# Mutational analysis of a nanobody against a TetR-type protein

The starting design is a 121-residue nanobody that sits against helices, loops and the C-terminal tail of an HTH TetR-type domain-containing protein from Pseudomonadota. All structures and outcomes described here are computed predictions, and none has been confirmed by experiment. Residues are numbered sequentially along each chain, without an antibody numbering scheme.

Target sequence: MSKVEQNREKKKQVILVAAKNAFLSEGYTAASMDSIAAEAKITKQTLYRYFPSKFNLFQSTLAKLGEGFNERYLQHLSQKDTHDALIAFAKEFMQFHLSGEHIATQRLLIAEVNQSPEIIESFMEMSSDSTSRALHVFFAERFDLVNPETKIDLWLGMLLAPRAKALLGMPTLNSEQIEKHVIEATELLLAGICESTTL

Starting nanobody: QVQLVESGGALVQPGGSLRLSCAASGFTLGLYLMRWYRQAPGKEREWVAGIIGRRSKTSYEDSVKGRFTISRDDARNTVYLQMNSLKPEDTAVYYCAKSNYFKKDSSDGYWGQGTQVTVSS

Backbone model:
């Protein structure tokens, strides 16, 4: 990567931080490209050169918030032992979905649902495909399941049970509480799978 | 380094009993799926029994239910197969496995070298 390309990428990241802060504090509708440009210490013209619209900038902000999670979950699912792989994935999954930035993003989407449905549609399209696909392949391969999506959905629902309280402003789980929750949810999943099949 | 060592195989009369042992090293049993398999001469390896988890949930192949019992001793890091009312058709090499995959026909995992059980008069 050339120095010009490295400098361009660094500037993109500065813009994305400023945009994230504006969207999470003001909401999508109220946030302005003018104020984001001012926060990033660039002109509005320069901002539009990097991001053609507020919608495009918001999509890039969402992609940035999910960055690295996809790579980490793939690494966890490649572990040899199925139990170890599930536990590692589930810890990462809960940490991401209980993070302050994820909770703030969820609150933003809820607040915008009536005024800016296009950002809801964009979020749903961005957030589901690769993780869901990887889990389906993993479950089919490790458990010889033809149609695993209901079991996956139930397991993820158990993992996300604490999120509702976090959305209401209640304290999130610490690392020990996350680990206990992950183990309990995963043991329930495995017990259900083992009841319907042999060990 | 994961290692499994089976022992306790012997020649016994029909109706007799044996206890097989699988000593594990390089990991702690309590969290992992452990299984016994057997392979008779000229036949495919077949699943016999499995044990998993902190509650020692067990499962058995139909032809051994009520005669065989899988168990474990966490202090000795060892899995057992108690075999009662042995029949000539139980004659096989018995293998212990730490299974990476929950489907029973998968060979992905760690295996011992096996112990020979022979049931004949």
């Amino acid at each position: 990567m050339s120095k010009v390309e490295q400098n361009r990428e660094k500037k993109k990241q500065v813009i994305l931080v400023a945009a994230k802060n504006a969207f999470l504090s003001e909401g999508y509708t109220a946030a302005s490209m003018d104020s984001i440009a001012a926060e990033a210490k660039i002109t509005k013209q320069t901002l539009y050169r990097y991001f053609p619209s507020k919608f495009n900038l918001f999509q890039s902000t969402l992609a940035k918030l999910g960055e690295g999670f996809n790579e980490r979950y793939l690494q966890h699912l490649s572990q040899k032992d199925t139990h170890d792989a599930l536990i590692a994935f589930a810890k990462e999954f809960m940490q991401f979905h209980l993070s302050g930035e994820h909770i703030a993003t969820q609150r933003l989407l809820i607040a915008e649902v009536n005024q800016s449905p296009e950002i809801i549609e964009s979020f749903m399209e961005m957030s589901s495909d690769s993780t869901s696909r990887a889990l389906h392949v993993f479950f089919a391969e490790r458990f010889d399941l033809v149609n695993p999506e209901t079991k996956i959905d139930l397991w993820l629902g158990m993992l996300l049970a604490p999120r509702a309280k976090a959305l209401l402003g209640m304290p999130t789980l610490n690392s020990e509480q996350i680990e206990k929750h992950v183990i309990e949810a995963t043991e329930l999943l495995l017990a259900g799978i083992c009841e319907s099949t042999t060990l | 380094q994961v290692q499994l060592v089976e022992s306790g195989g012997a020649l016994v009369q029909p109706g007799g009993s044996l206890r097989l042992s699988c000593a594990a090293s390089g990991f702690t049993l309590g969290l992992y799926l452990m299984r016994w398999y057997r392979q008779a001469p000229g036949k495919e390896r077949e699943w016999v029994a499995g044990i998993i988890g902190r509650r020692s949930k067990t499962s058995y192949e139909d032809s051994v239910k009520g005669r065989f019992t899988i168990s474990r001793d966490d202090a000795r890091n060892t899995v057992y197969l108690q075999m009662n009312s042995l029949k000539p058709e139980d004659t096989a090499v018995y293998y212990c496995a730490k299974s990476n995959y929950f489907k029973k026909d998968s060979s992905d995992g760690y295996w011992g070298q096996g112990t020979q059980v022979t049931v004949s008069s």

In CDR3, K98 forms a salt bridge with target D81, while N100 to K103 run along target K80 to T82 and E141 to D144. CDR1 offers a hydrogen bond from Y32 to target D84, and CDR2 a salt bridge from R54 to target E187. Binder L33, W47, I52 and S59 gather around the target's last residue, L199. Each step is compared with the running best, initially this design.

(1) K98N underperforms in silico by a wide margin. The lysine pairs with target D81, whereas asparagine is shorter and neutral, so loss of that salt bridge is a likely cause. The variant cannot be placed reliably, which leaves its own contacts unknown.

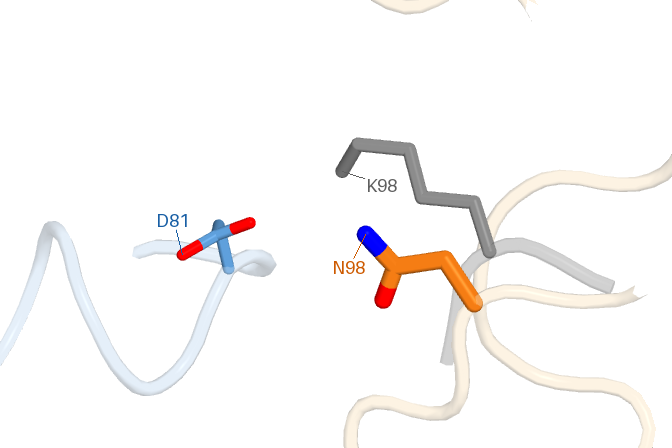
K98N beside target D81, with the old side chain in gray, the new one in orange and the target in blue. The close-ups each come from a single predicted structure, whose polar contacts are dashed; a bond that most other predictions lack is treated as absent in the text.

(2) With K98N/Y101R, predicted binding is weaker, and the pose is again uncertain. Besides the lysine, the binder gives up a tyrosine that hydrogen-bonds to target E141 and rests against R142. The drop is smaller than with K98N alone, so arginine may compensate in part, perhaps through attraction to target E141.

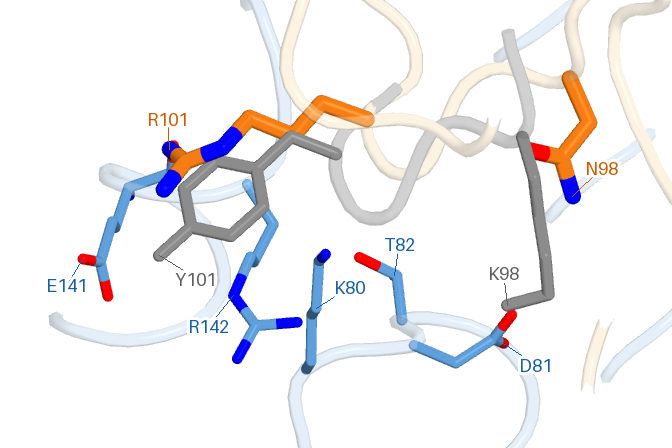
K98N/Y101R with target K80, D81, T82, E141 and R142.

(3) F102L makes predicted binding far weaker. The phenylalanine lies among target T82, F143, L190 and C194, a largely nonpolar patch. Leucine is also hydrophobic but yields no dependable pose, suggesting that the patch needs the size or flat shape of a ring.

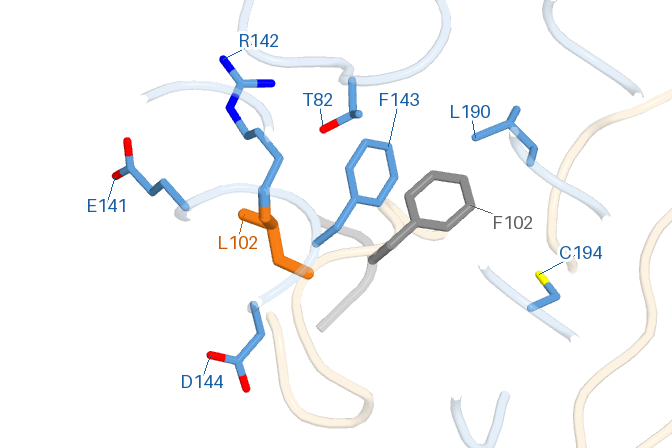
F102L amid target T82, F143, L190 and C194.

(4) K57R/F102L also underperforms heavily in silico, with no settled placement. Arginine retains the charge of K57, which touches target C194, but does not rescue the design. The leucine at binder position 102 is probably explanation enough, given step 3.

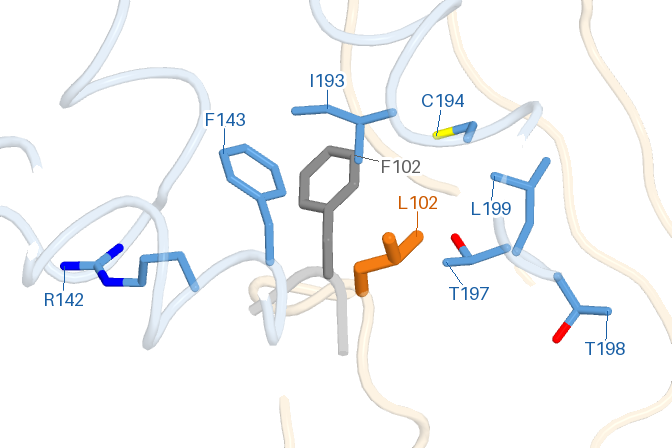
F102L with target R142, F143, I193 and C194.

(5) For Y101T/F102V, predicted binding is much weaker. Small, branched side chains replace both the ring facing target E141 and R142 and the ring in the nonpolar patch. Lost packing is a plausible reason, although the pose is unresolved and the two effects cannot be separated.

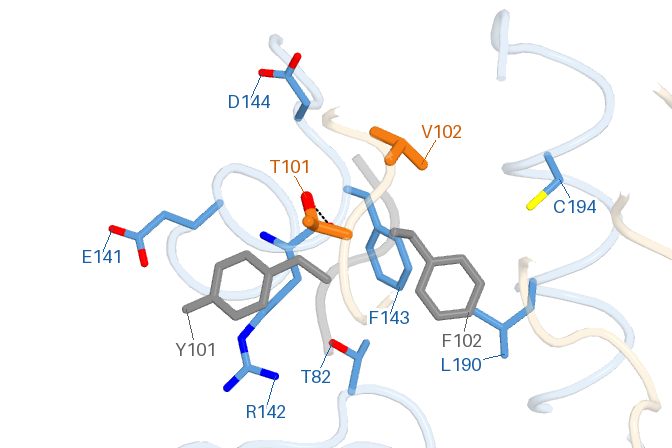
Y101T/F102V near target T82, E141, R142, F143 and L190.

(6) S59L/N100H greatly underperforms the running best in silico. Originally, S59 touches target L199, while N100 lies against target K80 and D81 and makes backbone hydrogen bonds with T82. Without a trustworthy model of the variant, neither mutation can be singled out.

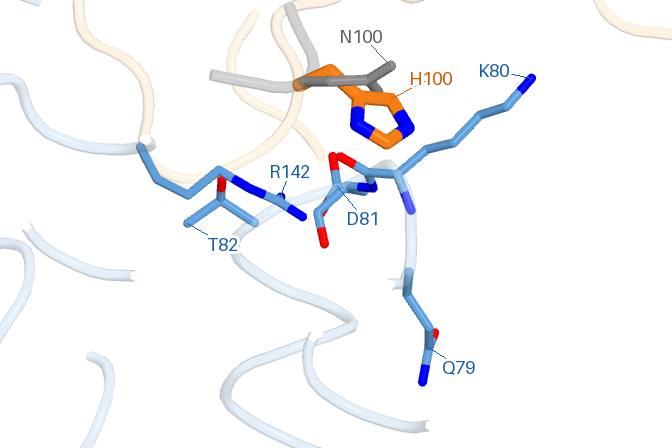
N100H, with the variant overlaid on the earlier design's pose, beside target K80, D81 and T82.

(7) Predicted binding is weaker after I51M/K104H. Both original residues only graze the target's tail, I51 at L199 and K104 at T198 and L199. Such marginal contacts do not explain the decline or the variant's uncertain placement.

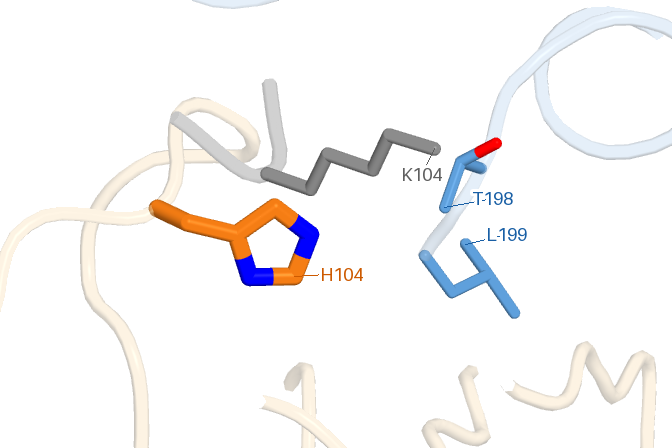
K104H next to target T198 and L199.

(8) S56G/F102L underperforms sharply in silico and gives no reliable pose. Binder S56 has no persistent contact with the target, and replacing it with flexible glycine does not offset the removal of the ring from target F143 and L190.

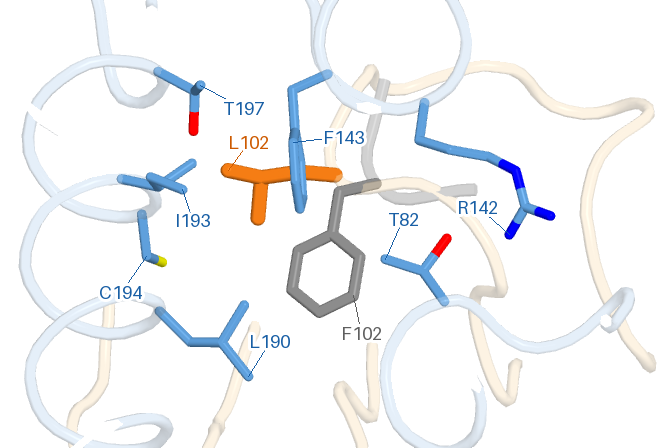
F102L among target T82, F143, L190 and C194.

(9) F102M/K104L leads to weaker predicted binding, again without a well-defined complex. The loss is milder than in the F102L variants. Flexible methionine may fit the nonpolar patch better than leucine, or the new L104 may help near the target's tail, but the pair does not distinguish these possibilities.

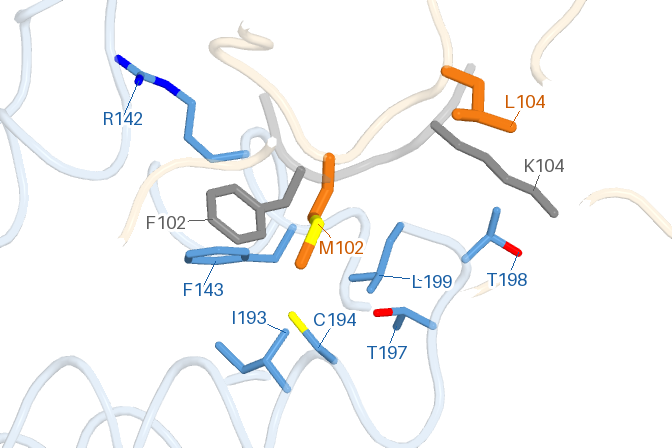
F102M/K104L with target F143, C194, T198 and L199.

(10) D105N outperforms the starting design in silico and becomes the running best. Neither aspartate nor asparagine holds a steady contact here, though elsewhere binder S59 gains a hydrogen bond to the backbone of target L199. Local contacts do not account for the gain; removing a negative charge may suit this acidic face of the target.

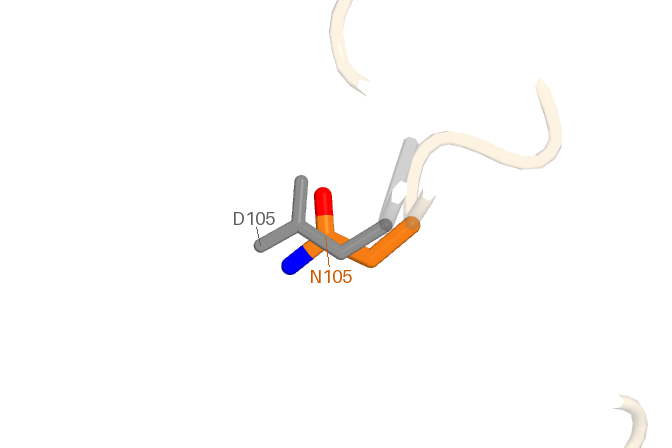
D105N, with no target residue close enough to be drawn.

(11) Adding K57R/N100F gives stronger predicted binding, and both mutations are carried forward. In the D105N design, K57 touches target C194 and forms a salt bridge with E195, whereas R57 lies against target A191. F100 preserves the packing with target K80 and D81 and the backbone hydrogen bonds with T82, so these do not require asparagine. Binder L31 also gains a backbone hydrogen bond to target H83. The benefit cannot be assigned to either mutation alone.

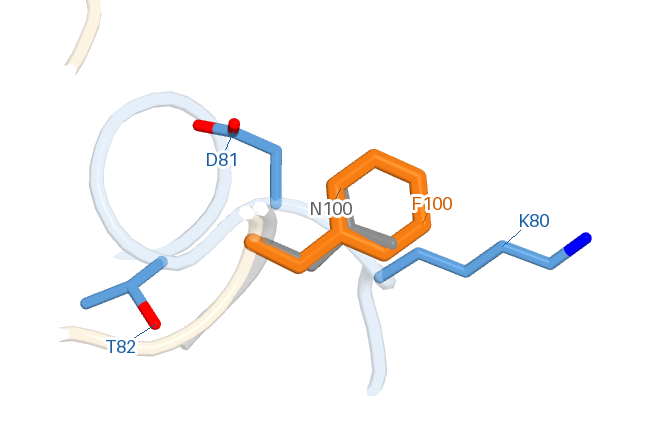
N100F against target K80, D81 and T82.

(12) S99P/D108N outperforms the running best in silico and is retained. Binder position 99 only brushes target D81 before and after, and position 108 has no lasting contact, so the contacts offer no explanation. Proline might stiffen CDR3 between K98 and F100, while asparagine might reduce long-range repulsion from the acidic site.

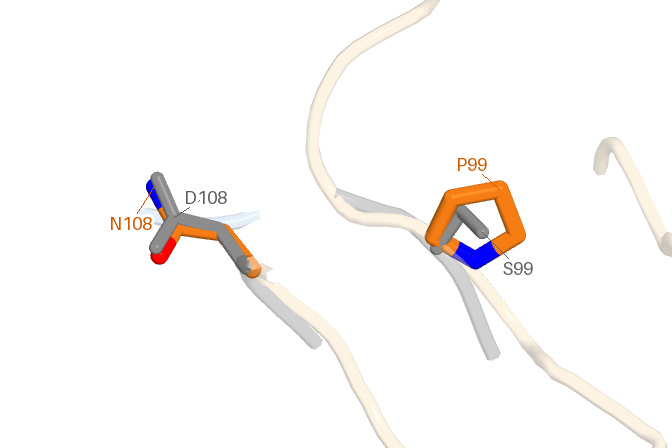
S99P/D108N, with no target residue near enough to appear.

(13) With R57M/Y101R, predicted binding is weaker. In the running best, R57 now forms a salt bridge with target E195; methionine packs in the same area but cannot pair charges. R101 exchanges the tyrosine's hydrogen bond to target E141 for a salt bridge, yet brings its positive charge close to target R142. Binder K103 loses its backbone hydrogen bond with that arginine and L31 leaves target I183, although L33 gains a backbone hydrogen bond to target H83. Either mutation could be responsible, and step 2 cautions against blaming R101 alone.

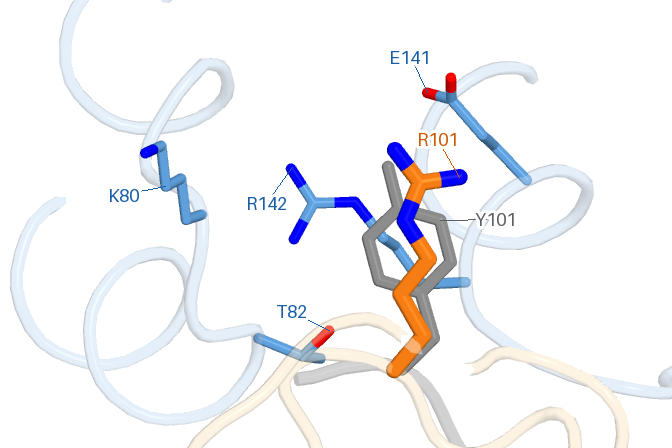
Y101R with target K80, T82, E141 and R142.

(14) L31R/F100K underperforms in silico. Leucine touches target H83, I183 and E187, whereas arginine keeps only H83. K100 retains the phenylalanine's contacts, but binder K103 no longer rests against target R142. Reduced CDR1 packing is a reasonable explanation, though a cost from K100 is not excluded.

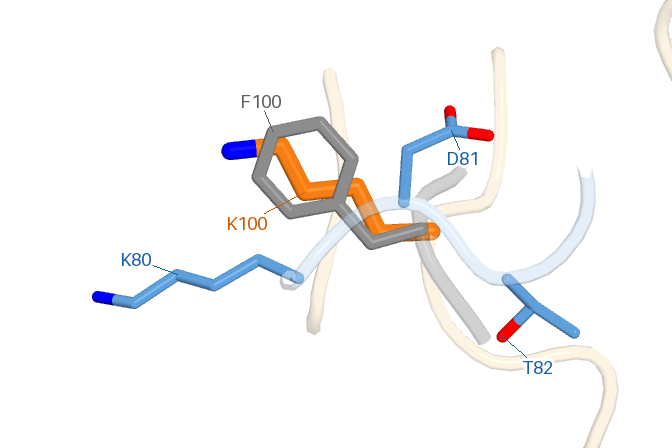
F100K beside target K80, D81 and T82.

(15) Predicted binding is far weaker for Y101G/K103V, whose position on the target is uncertain. Y101 had engaged target E141 and R142, while K103 had stretched along target E141 to D144 and hydrogen-bonded to the backbone of A140. Glycine and valine lack both the reach and the polar side-chain groups, which probably undermines the hold on this segment.

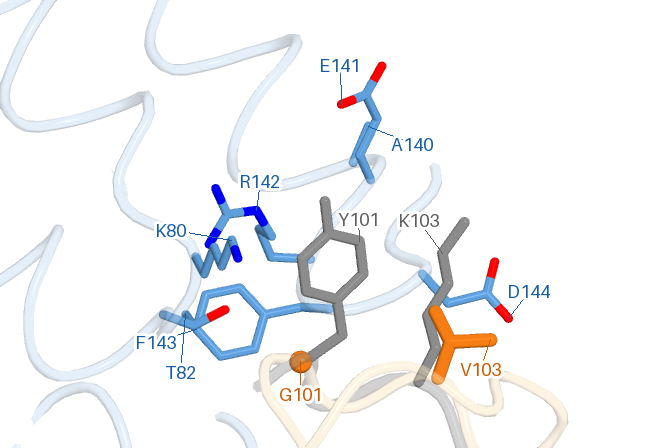
Y101G/K103V along target A140, E141, R142, F143 and D144.

(16) R54K/F102Y leaves predicted binding essentially unchanged and is not adopted. K54 keeps the packing and backbone hydrogen bond with target E187 but lacks the arginine's salt bridges to E184 and E187. Y102 preserves the ring's contacts and also reaches target C194. Both mutations may be tolerated, or a gain from one may mask a loss from the other.

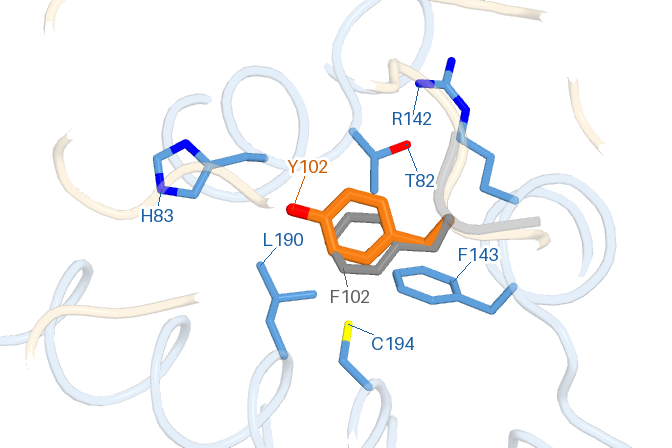
F102Y among target T82, R142, F143, L190 and C194.

The overall best is therefore the design from step 12, carrying K57R/S99P/N100F/D105N/D108N. It far outperforms the starting nanobody in silico, and its interface is predicted with moderate confidence.

Final nanobody: QVQLVESGGALVQPGGSLRLSCAASGFTLGLYLMRWYRQAPGKEREWVAGIIGRRSRTSYEDSVKGRFTISRDDARNTVYLQMNSLKPEDTAVYYCAKPFYFKKNSSNGYWGQGTQVTVSS

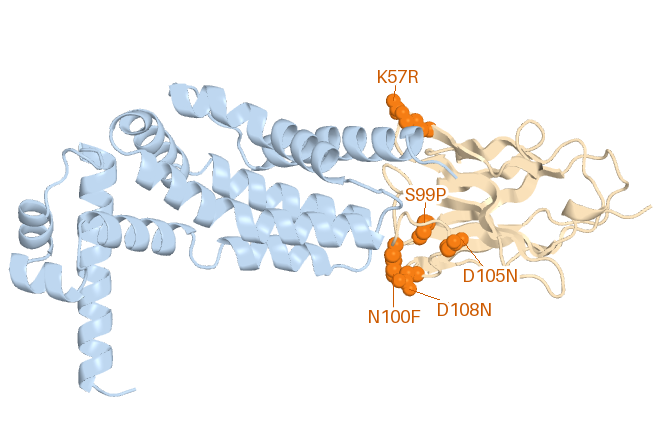
The whole final complex, with the target in pale blue, the binder in pale orange and side chains that differ from the start as orange spheres.

The predictions favor a binder whose CDR3 carries the interface: lysine at 98 to pair with target D81, an aromatic ring at 102 against target T82, F143 and L190, and long, hydrogen-bonding side chains such as Y101 and K103 along target A140 to D144. Binder position 100 contributes backbone hydrogen bonds and accommodates phenylalanine. Around this core, the models favor nonpolar L31 near target I183, Y32 at target D84, and basic residues at 54 and 57 facing target E184, E187 and E195, although none of these is tested alone. They also favor neutral asparagine over aspartate at binder position 105, and P99 together with N108. On the same evidence, the changes to avoid are removing the charge at 98, replacing the ring at 102 with an aliphatic side chain, and shortening 101 and 103 together.